# Reading an antibody interface on a microvirus protein, mutation by mutation

The starting design is an antibody Fv set against a nonstructural protein from Microvirus sp., or possibly one domain of it. Every structure and binding effect here comes from computation, not measurement.

Target: MIYNVYVVYDKVAEEAGPPFTAVNDAVAQRMFAQMNIPLSLRSEYDLVRVAFYDSKDMLLSPDSPYCLTQKGKEDSDE

Starting design: VH: EVQLVESGGGLVQPGGSLRLSCAASGFTFSHKSMSWVRQAPGKGLEWVSVILPDGDTYYADSVKGRFTISRHNSKNTLYLQMNSLRAEDTAVYYCARIDSSLDVWGQGTTVTVSS VL: DIVMTQSPSFLSASVGDRVTITCRASQGIFKFLAWYQQKPGKAPKLLIYAASKLQSGVPSRFSGSGSGTEFTLTISSLQPEDFATYYCQQSYSGTGITFGQGTKLEIK

Structure prediction before any mutation:
Amino acid sequence: MIYNVYVVYDKVAEEAGPPFTAVNDAVAQRMFAQMNIPLSLRSEYDLVRVAFYDSKDMLLSPDSPYCLTQKGKEDSDE
Amino acid sequence: EVQLVESGGGLVQPGGSLRLSCAASGFTFSHKSMSWVRQAPGKGLEWVSVILPDGDTYYADSVKGRFTISRHNSKNTLYLQMNSLRAEDTAVYYCARIDSSLDVWGQGTTVTVSS
Amino acid sequence: DIVMTQSPSFLSASVGDRVTITCRASQGIFKFLAWYQQKPGKAPKLLIYAASKLQSGVPSRFSGSGSGTEFTLTISSLQPEDFATYYCQQSYSGTGITFGQGTKLEIK
């Protein structure tokens, strides 16, 4: 099974937190929304996908880091 | 050696359909995001679509609703189904692998949309 | 979408010159910028990723710098084989990848 690997990037500290996994970007966004971050501070953090993990062979594969919280035009996230 | 080879380009009338294929070799295909990038004659590069290892897909606004990216991991093959083709879709279409960036590209396949 | 603006659009230089090409993003993209070289009739080739990291097999005369919104590609001593078009590219936005318009480099 492939898991996606994410970090929460603190734009004020200029550092990412420890990585965590989710099965896809939608689940990771839900996990991020459930984090104990006050709404007034949310804009200081970005959710970033950084890798993929295959649980069958225990191998990580790099990805180009991709910010999920910097929305483009007409994003359908509700 | 990592290789990507596109095929399926050709001449098609406006409103028509075409399916592009990209055969991948030399790496674990199922572990990598894959992308299509196109280049109209004499123009710059334009990203078209990406598919992730988890099956999630993303599209440029110019092709949303008309193009569908897909992959068949056991065949090491990436696909682009192009429907409702327009003259502005005329381009060389490149298949590319995403590592830290678009690190491996195929040689491209040419799609011409003309009456 | 994040708009990537390259300058200059066209550049003419001599072998041995130091050449600098600039890419500006319409909003901050941290260091998630790549540079590509494309020769006529060929696919693009990755030169630089993560703003400053040299891709394997690329000559050390190529270097990249910048973060946020302003990025540069530098060729420290131009060679005849560097005649090409250069593109910057971002992948930070959640809606997709965007390229700059390109910089055509001609060698005098």

Antibody residues carry the prefix H: (heavy) or L: (light), and unprefixed residues are the target's. Numbering is sequential along each chain.

The heavy chain leans on the target's strands, with H:His31 against Asp54, and H:Leu52 and H:Pro53 against Phe52. CDR-H3 and the light chain follow the loop from Asp63 to Gln70. Each design is compared with its parent, the best one so far.

## The loop around Ser64 and its neighbours

Suppose I only have budget for designs that improve binding. Does combining H:isoleucine 98 to leucine, H:aspartate 99 to arginine and L:serine 91 to aspartate qualify?

Prediction: It doesn't; binding drops sharply. In the parent, H:Ile98 grazes Asp63 and Ser64, while L:Ser91 and the backbone of H:Asp99 hydrogen-bond to Ser64. The new design finds no reliable pose, and the blame can't be divided among the mutations.

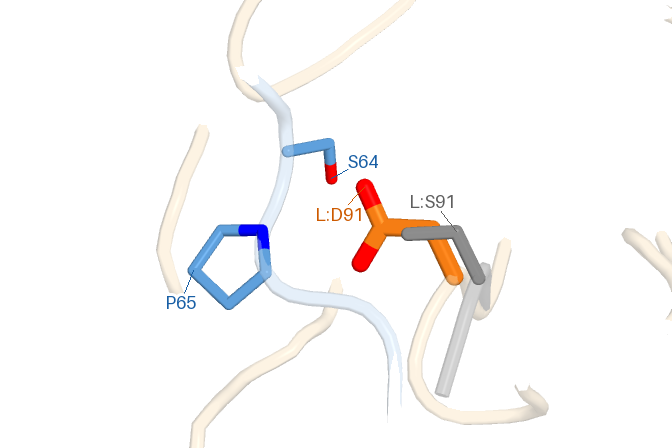
L:serine 91 to aspartate near Ser64 and Pro65, laid onto the parent's pose, with the old side chain gray, the new one orange and target residues blue. These views use one predicted model apiece and draw its polar contacts as dashes; the text goes by what most predictions agree on, which may be fewer bonds.

Does pairing H:lysine 32 to glycine with L:glycine 28 to glutamine undermine what the parent does well?

Prediction: Yes, it weakens binding. H:Lys32 only brushes Ser61 and Pro62, as L:Gly28 does Gln70, yet the model can no longer place the antibody with confidence. Such faint contacts don't explain the loss.

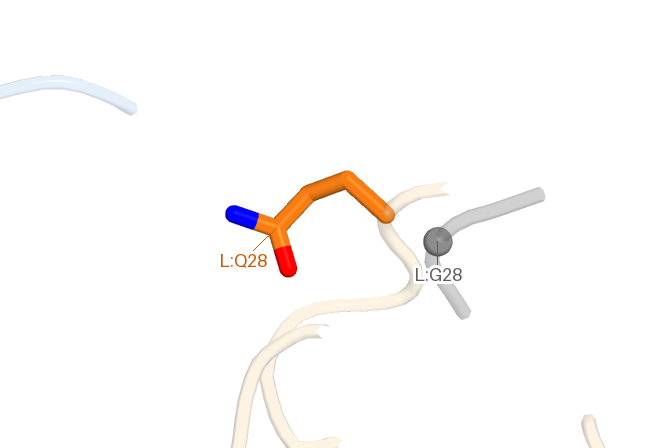
L:glycine 28 to glutamine, with no target residue close enough to draw.

Gain, loss or no change from H:serine 101 to asparagine plus L:serine 91 to aspartate?

Prediction: A large loss. H:Ser101 skims Ser64 in the parent and L:Ser91 bonds to it; afterwards the pose is uncertain. L:Asp91 has now appeared in two poor designs, which makes it a suspect, though it is never tested alone.

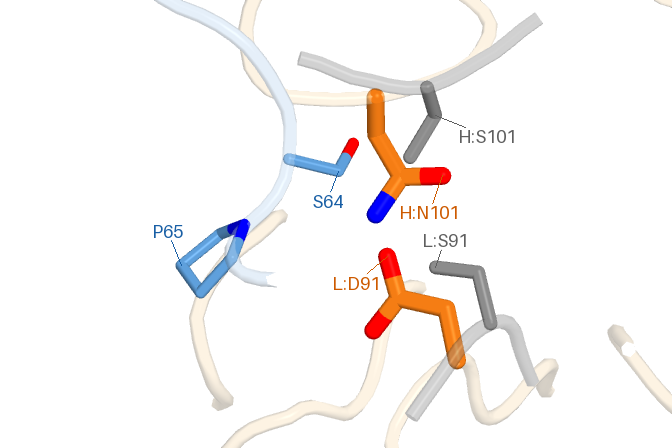
L:serine 91 to aspartate and H:serine 101 to asparagine, with Ser64 and Pro65.

Does binding rise after H:isoleucine 98 to lysine and L:tyrosine 92 to tryptophan?

Prediction: Yes, it rises greatly, and this design becomes the parent. Where isoleucine hardly reached, H:Lys98 forms a salt bridge with Asp63 and a hydrogen bond to Ser64. H:Ser33 also bonds to Asp63.

L:Trp92 gives up tyrosine's hydrogen bond to Asp46 and its packing against Gln70. It keeps the backbone bond to Cys67 and spreads its larger ring over Val48, Pro65 and Cys67. H:Ser100 and L:Gly94 each lose a backbone bond. Charge pairing and nonpolar burial are both plausible sources of the gain.

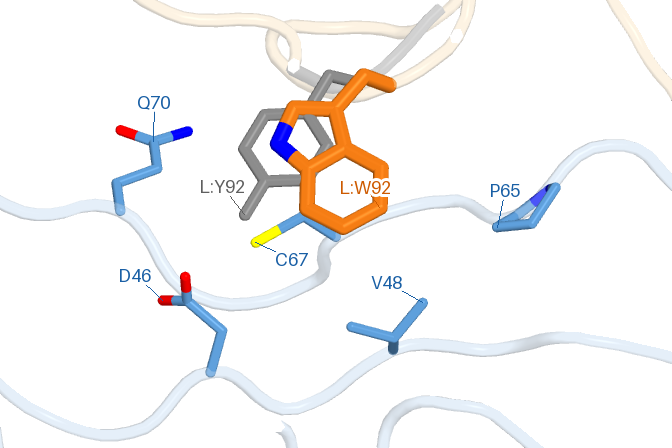
L:tyrosine 92 to tryptophan, with Asp46, Val48, Pro65, Cys67 and Gln70.

Is complex formation favoured or disfavoured by L:tryptophan 92 to lysine?

Prediction: Strongly disfavoured. With the ring gone from Val48, Pro65 and Cys67, no dependable pose remains. A flexible, charged chain is probably a poor cover for this nonpolar patch.

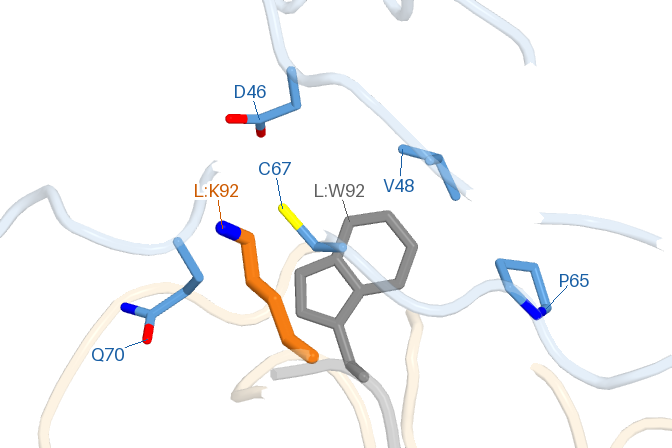
L:tryptophan 92 to lysine, with Asp46, Val48, Pro65, Cys67 and Gln70.

If only improvements make the budget, does L:serine 91 to arginine qualify?

Prediction: It doesn't; binding goes down. Arginine trades serine's hydrogen bond to Ser64 for contact with Tyr66. H:Lys98 loses its own Ser64 bond, although H:His31 gains contact with Leu59. Together with the aspartate designs, this suggests that L:91 suits a small, neutral residue.

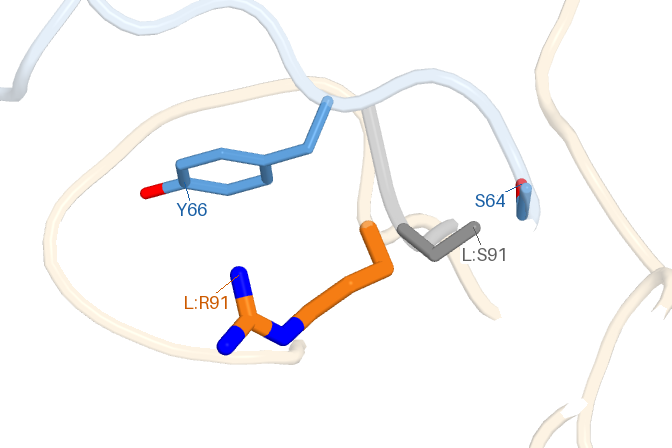
L:serine 91 to arginine, with Ser64 and Tyr66.

## The heavy chain from Phe52 to Ser64

Does H:serine 33 to aspartate undermine the parent's hold on the target?

Prediction: Yes, severely. Serine hydrogen-bonds to Asp63, whereas the aspartate design has no convincing pose. Repulsion between two neighbouring carboxylates is the likely reason.

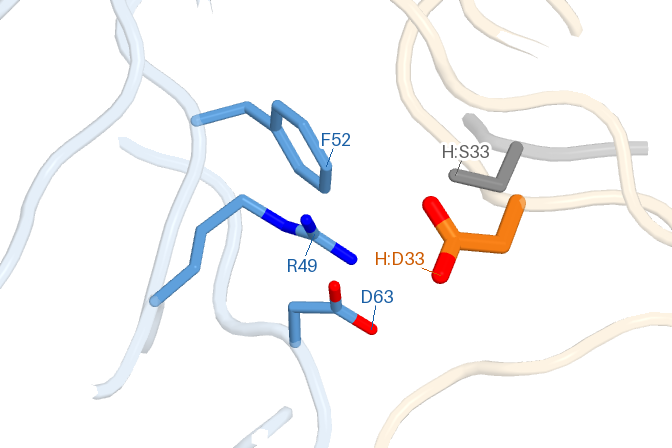
H:serine 33 to aspartate, with Arg49, Phe52 and Asp63.

Gain, loss or no change from H:histidine 31 to isoleucine?

Prediction: A gain, and the mutation is carried forward. In the parent, histidine hydrogen-bonds to Asp54, Asp57 and Ser61. Isoleucine gives up those bonds but nestles among Phe52, Tyr53, Asp54, Leu59 and Ser61. H:Thr28 now meets Leu59 and H:Lys32 bonds to Ser61, while H:Leu52 leaves Arg49. Despite its acidic rim, this site seems to reward nonpolar packing more than hydrogen bonding.

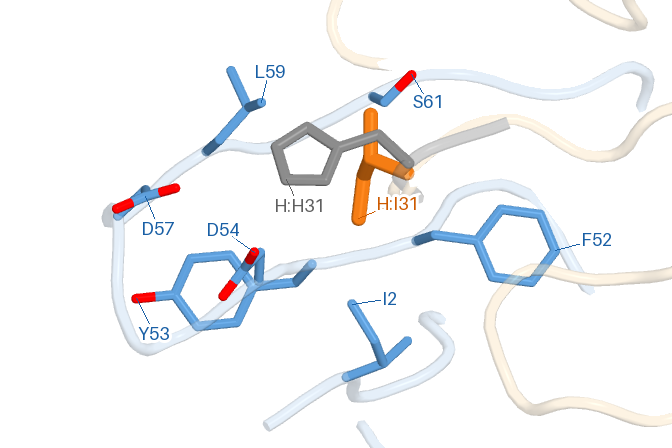
H:histidine 31 to isoleucine, with Phe52, Tyr53, Asp54, Asp57, Leu59 and Ser61.

Does binding rise after H:serine 100 to valine?

Prediction: No, it stays about flat, so serine remains. Serine makes only glancing contact with Ser64, and valine forms a backbone hydrogen bond to it. That extra bond brings no evident benefit.

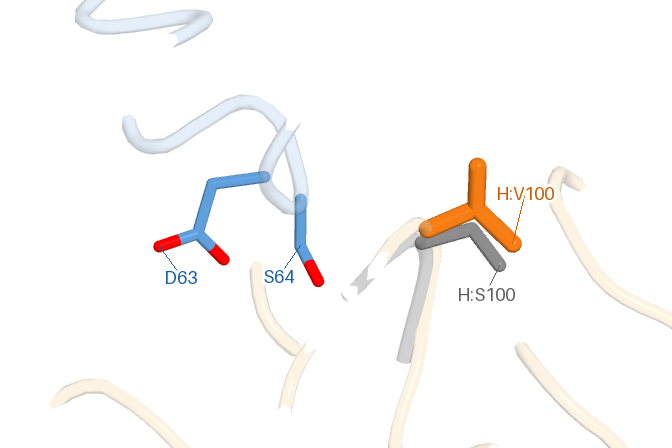
H:serine 100 to valine, with Asp63 and Ser64.

Is the complex favoured or disfavoured by H:leucine 52 to glutamine, H:tyrosine 58 to histidine and H:aspartate 99 to glycine together?

Prediction: Favoured, and all three pass into the new parent. H:Gln52 keeps leucine's contact with Phe52 and adds a hydrogen bond to Arg49. H:His58 loses tyrosine's bond to Asp25 and finds no lasting partner.

H:Gly99 keeps the backbone pairing with Ser64 and adds another bond to it. H:Ser100 regains its backbone bond there, while H:Lys98 lets go of Ser64. Removing an acid near Asp63 may help, but no single mutation can claim the improvement.

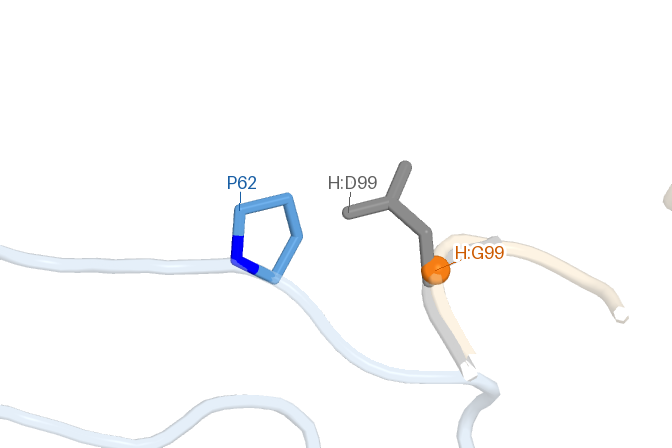
H:aspartate 99 to glycine, with Pro62.

## Across the light-chain loops and CDR-H1

With room only for better binders, does L:phenylalanine 30 to methionine qualify?

Prediction: It doesn't; binding is essentially flat. Both side chains rest on Tyr9, and L:Ser91 picks up a hydrogen bond to Ser64. The Tyr9 contact apparently doesn't require an aromatic ring.

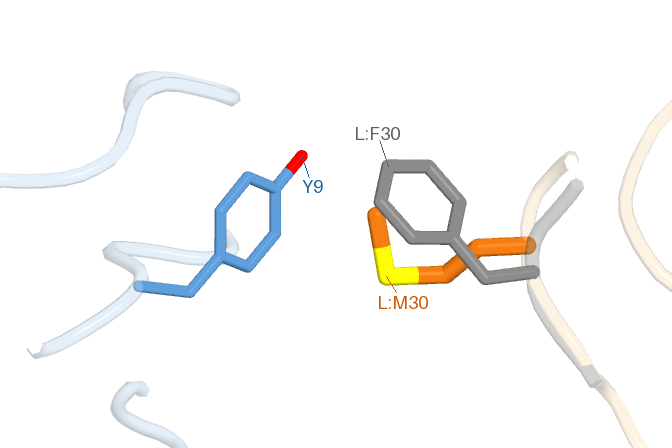
L:phenylalanine 30 to methionine, with Tyr9.

Does H:isoleucine 31 to aspartate, paired with L:tryptophan 92 to tyrosine, undermine the parent?

Prediction: Yes, by a wide margin. H:Asp31 loses contact with Phe52 and Tyr53 and puts a negative charge beside Asp54 and Asp57. The neighbouring links from H:Thr28 to Leu59 and H:Lys32 to Ser61 disappear.

L:Tyr92 recovers the bond to Asp46, but loses tryptophan's contact with Val48 and its bonds to Cys67 and Gln70. Charge repulsion and thinner packing could both contribute.

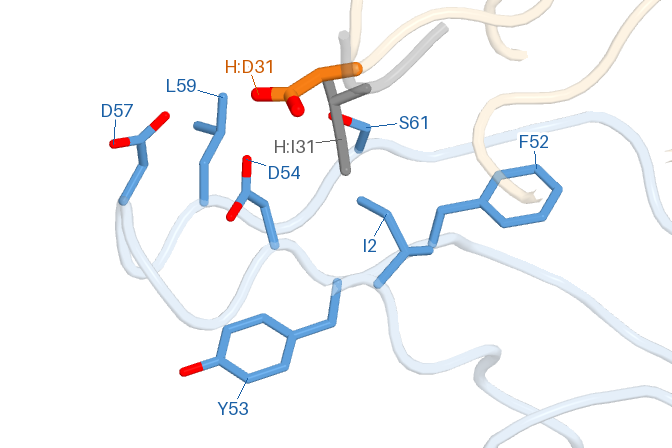
H:isoleucine 31 to aspartate, with Phe52, Tyr53, Asp54, Asp57, Leu59 and Ser61.

Gain, loss or no change from L:phenylalanine 32 to tyrosine?

Prediction: No real change. Either ring lies against Pro65, and the added hydroxyl finds no target partner. Phenylalanine stays.

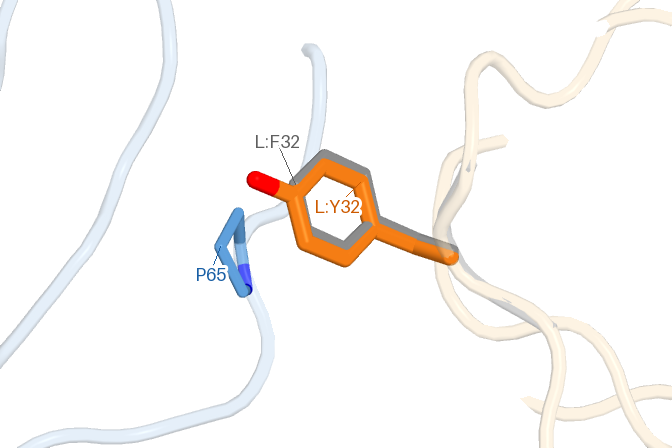
L:phenylalanine 32 to tyrosine, with Pro65.

Does binding rise after H:serine 33 to glycine and L:serine 93 to lysine?

Prediction: No, it holds roughly level, and neither is kept. Glycine drops the hydrogen bond to Asp63. Lysine only brushes Tyr66 and Gln70, where serine sat against Gln70. L:Trp92 gains contact with Tyr66, but it and L:Gly28 lose bonds to Gln70, and H:Gln52 loses its bond to Arg49. These bonds look dispensable, unless opposing effects cancel.

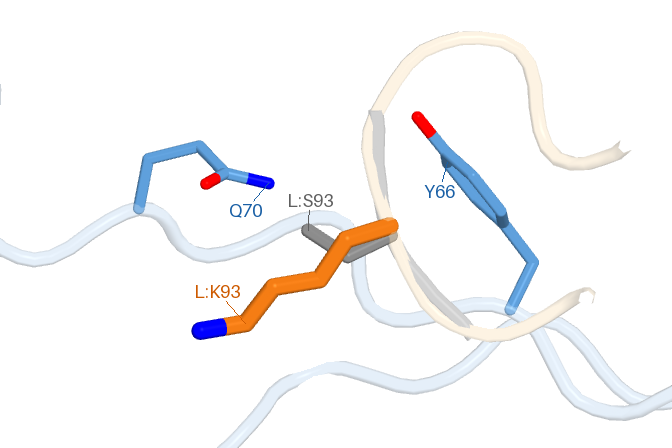
L:serine 93 to lysine, with Tyr66 and Gln70.

Is complex formation favoured or disfavoured by H:serine 33 to glutamine?

Prediction: Disfavoured. Glutamine keeps the bond to Asp63 and also reaches Phe52. However, H:Gly99 and H:Ser100 each lose a backbone bond to Ser64, even as H:Lys98 and L:Ser91 gain bonds to it. The longer side chain may nudge CDR-H3 out of place. Across its variants, H:33 seems to prefer being small and uncharged.

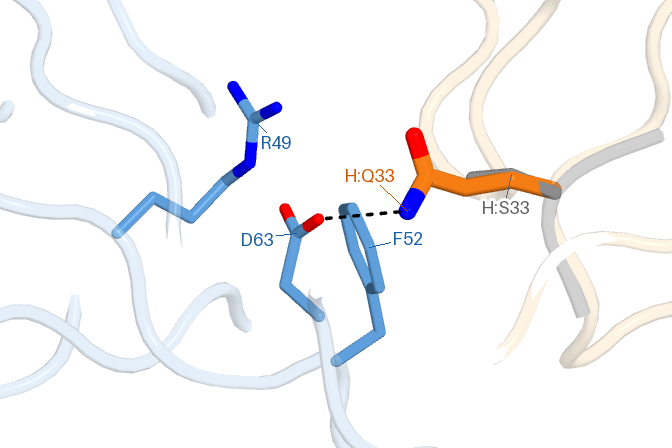
H:serine 33 to glutamine, with Arg49, Phe52 and Asp63.

On a budget reserved for gains, does L:serine 93 to glycine qualify?

Prediction: It doesn't; binding barely moves. Serine's packing against Gln70 gives way to faint contact with Tyr66 and Gln70. As the lysine design hinted, this side chain probably contributes little.

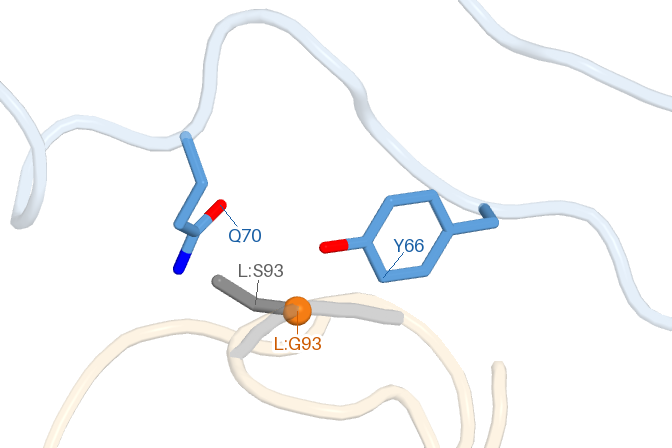
L:serine 93 to glycine, with Tyr66 and Gln70.

## The heavy chain along the target's strands

Do H:isoleucine 31 to aspartate, H:lysine 32 to tyrosine and H:glycine 99 to aspartate undermine what the parent does well?

Prediction: Yes, they weaken binding greatly. In the parent, these positions supply the packing around Phe52 and Leu59, a bond to Ser61 and backbone bonds to Ser64. The new design cannot be placed reliably. Adding two acids and removing a lysine plausibly suits this acidic surface badly, though the effects can't be separated.

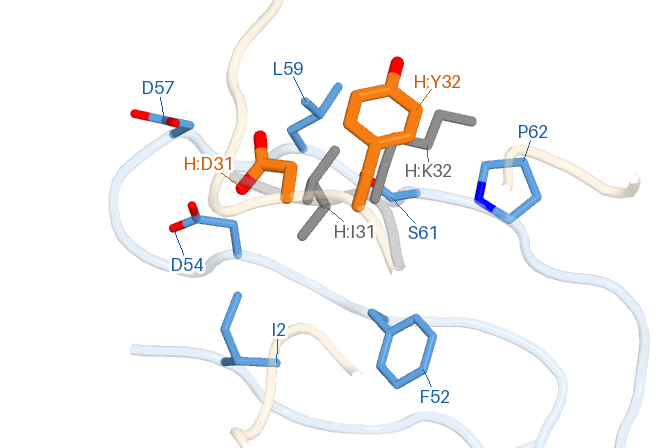
H:isoleucine 31 to aspartate and H:lysine 32 to tyrosine, with Phe52, Asp54, Asp57, Leu59, Ser61 and Pro62.

Gain, loss or no change from H:aspartate 54 to tyrosine plus L:glycine 28 to asparagine?

Prediction: A large loss. H:Asp54 sits against Asn4 and hydrogen-bonds to it, whereas tyrosine lies against Asn24 instead. L:Asn28 loses glycine's backbone bond to Gln70. H:Ser100 also loses its bond to Ser64, and new contacts from H:Ile31 to Ile2 and H:Lys98 to Ser64 don't compensate. Both replacements of L:Gly28 occur in weaker designs, but always alongside another mutation.

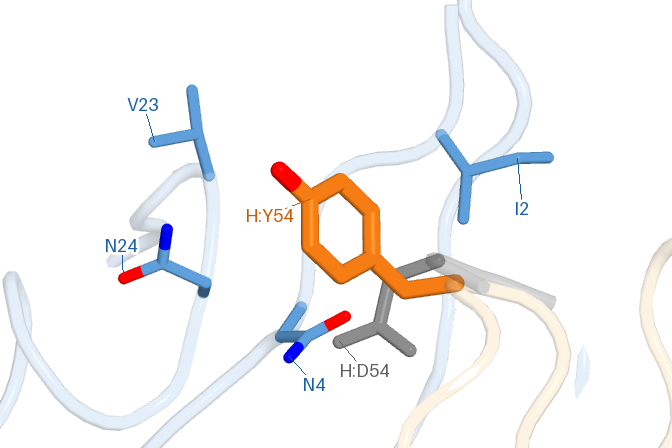
H:aspartate 54 to tyrosine, with Ile2, Asn4, Val23 and Asn24.

## The whole interface

The best design carries H:Ile31, H:Gln52, H:His58, H:Lys98, H:Gly99 and L:Trp92. It has a confidently modelled interface and is predicted to bind far better than the start.

Final design: VH: EVQLVESGGGLVQPGGSLRLSCAASGFTFSIKSMSWVRQAPGKGLEWVSVIQPDGDTHYADSVKGRFTISRHNSKNTLYLQMNSLRAEDTAVYYCARKGSSLDVWGQGTTVTVSS VL: DIVMTQSPSFLSASVGDRVTITCRASQGIFKFLAWYQQKPGKAPKLLIYAASKLQSGVPSRFSGSGSGTEFTLTISSLQPEDFATYYCQQSWSGTGITFGQGTKLEIK

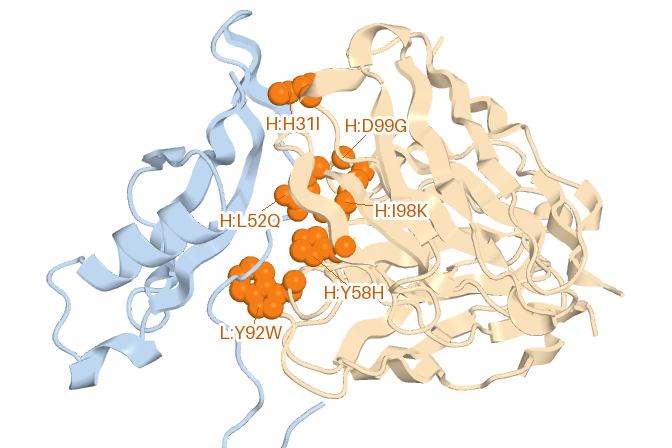
The final complex, with the target pale blue, the antibody pale orange and side chains that differ from the start as orange spheres.

The predictions favour two nonpolar anchors, each supported by a single-mutation design. H:31 wants a side chain like isoleucine against Phe52, Tyr53 and Leu59. L:92 wants a large ring over Val48, Pro65 and Cys67, with tryptophan in the best designs.

Between them, the favoured arrangement pairs H:Lys98 with Asp63, lays the backbone of H:Gly99 and H:Ser100 along Ser64, and keeps H:33 and L:91 small and neutral. H:Gln52 bonds to Arg49 and H:Asp54 to Asn4, though neither is tested alone. L:30, L:32, L:93 and H:100 tolerate the replacements tried, with no predicted gain.

The predictions argue against new acids facing Asp54, Asp57 or Asp63, long side chains at H:33 or L:91, and lysine at L:92. More tentatively, they favour leaving H:Lys32, H:Asp54 and L:Gly28 as they are.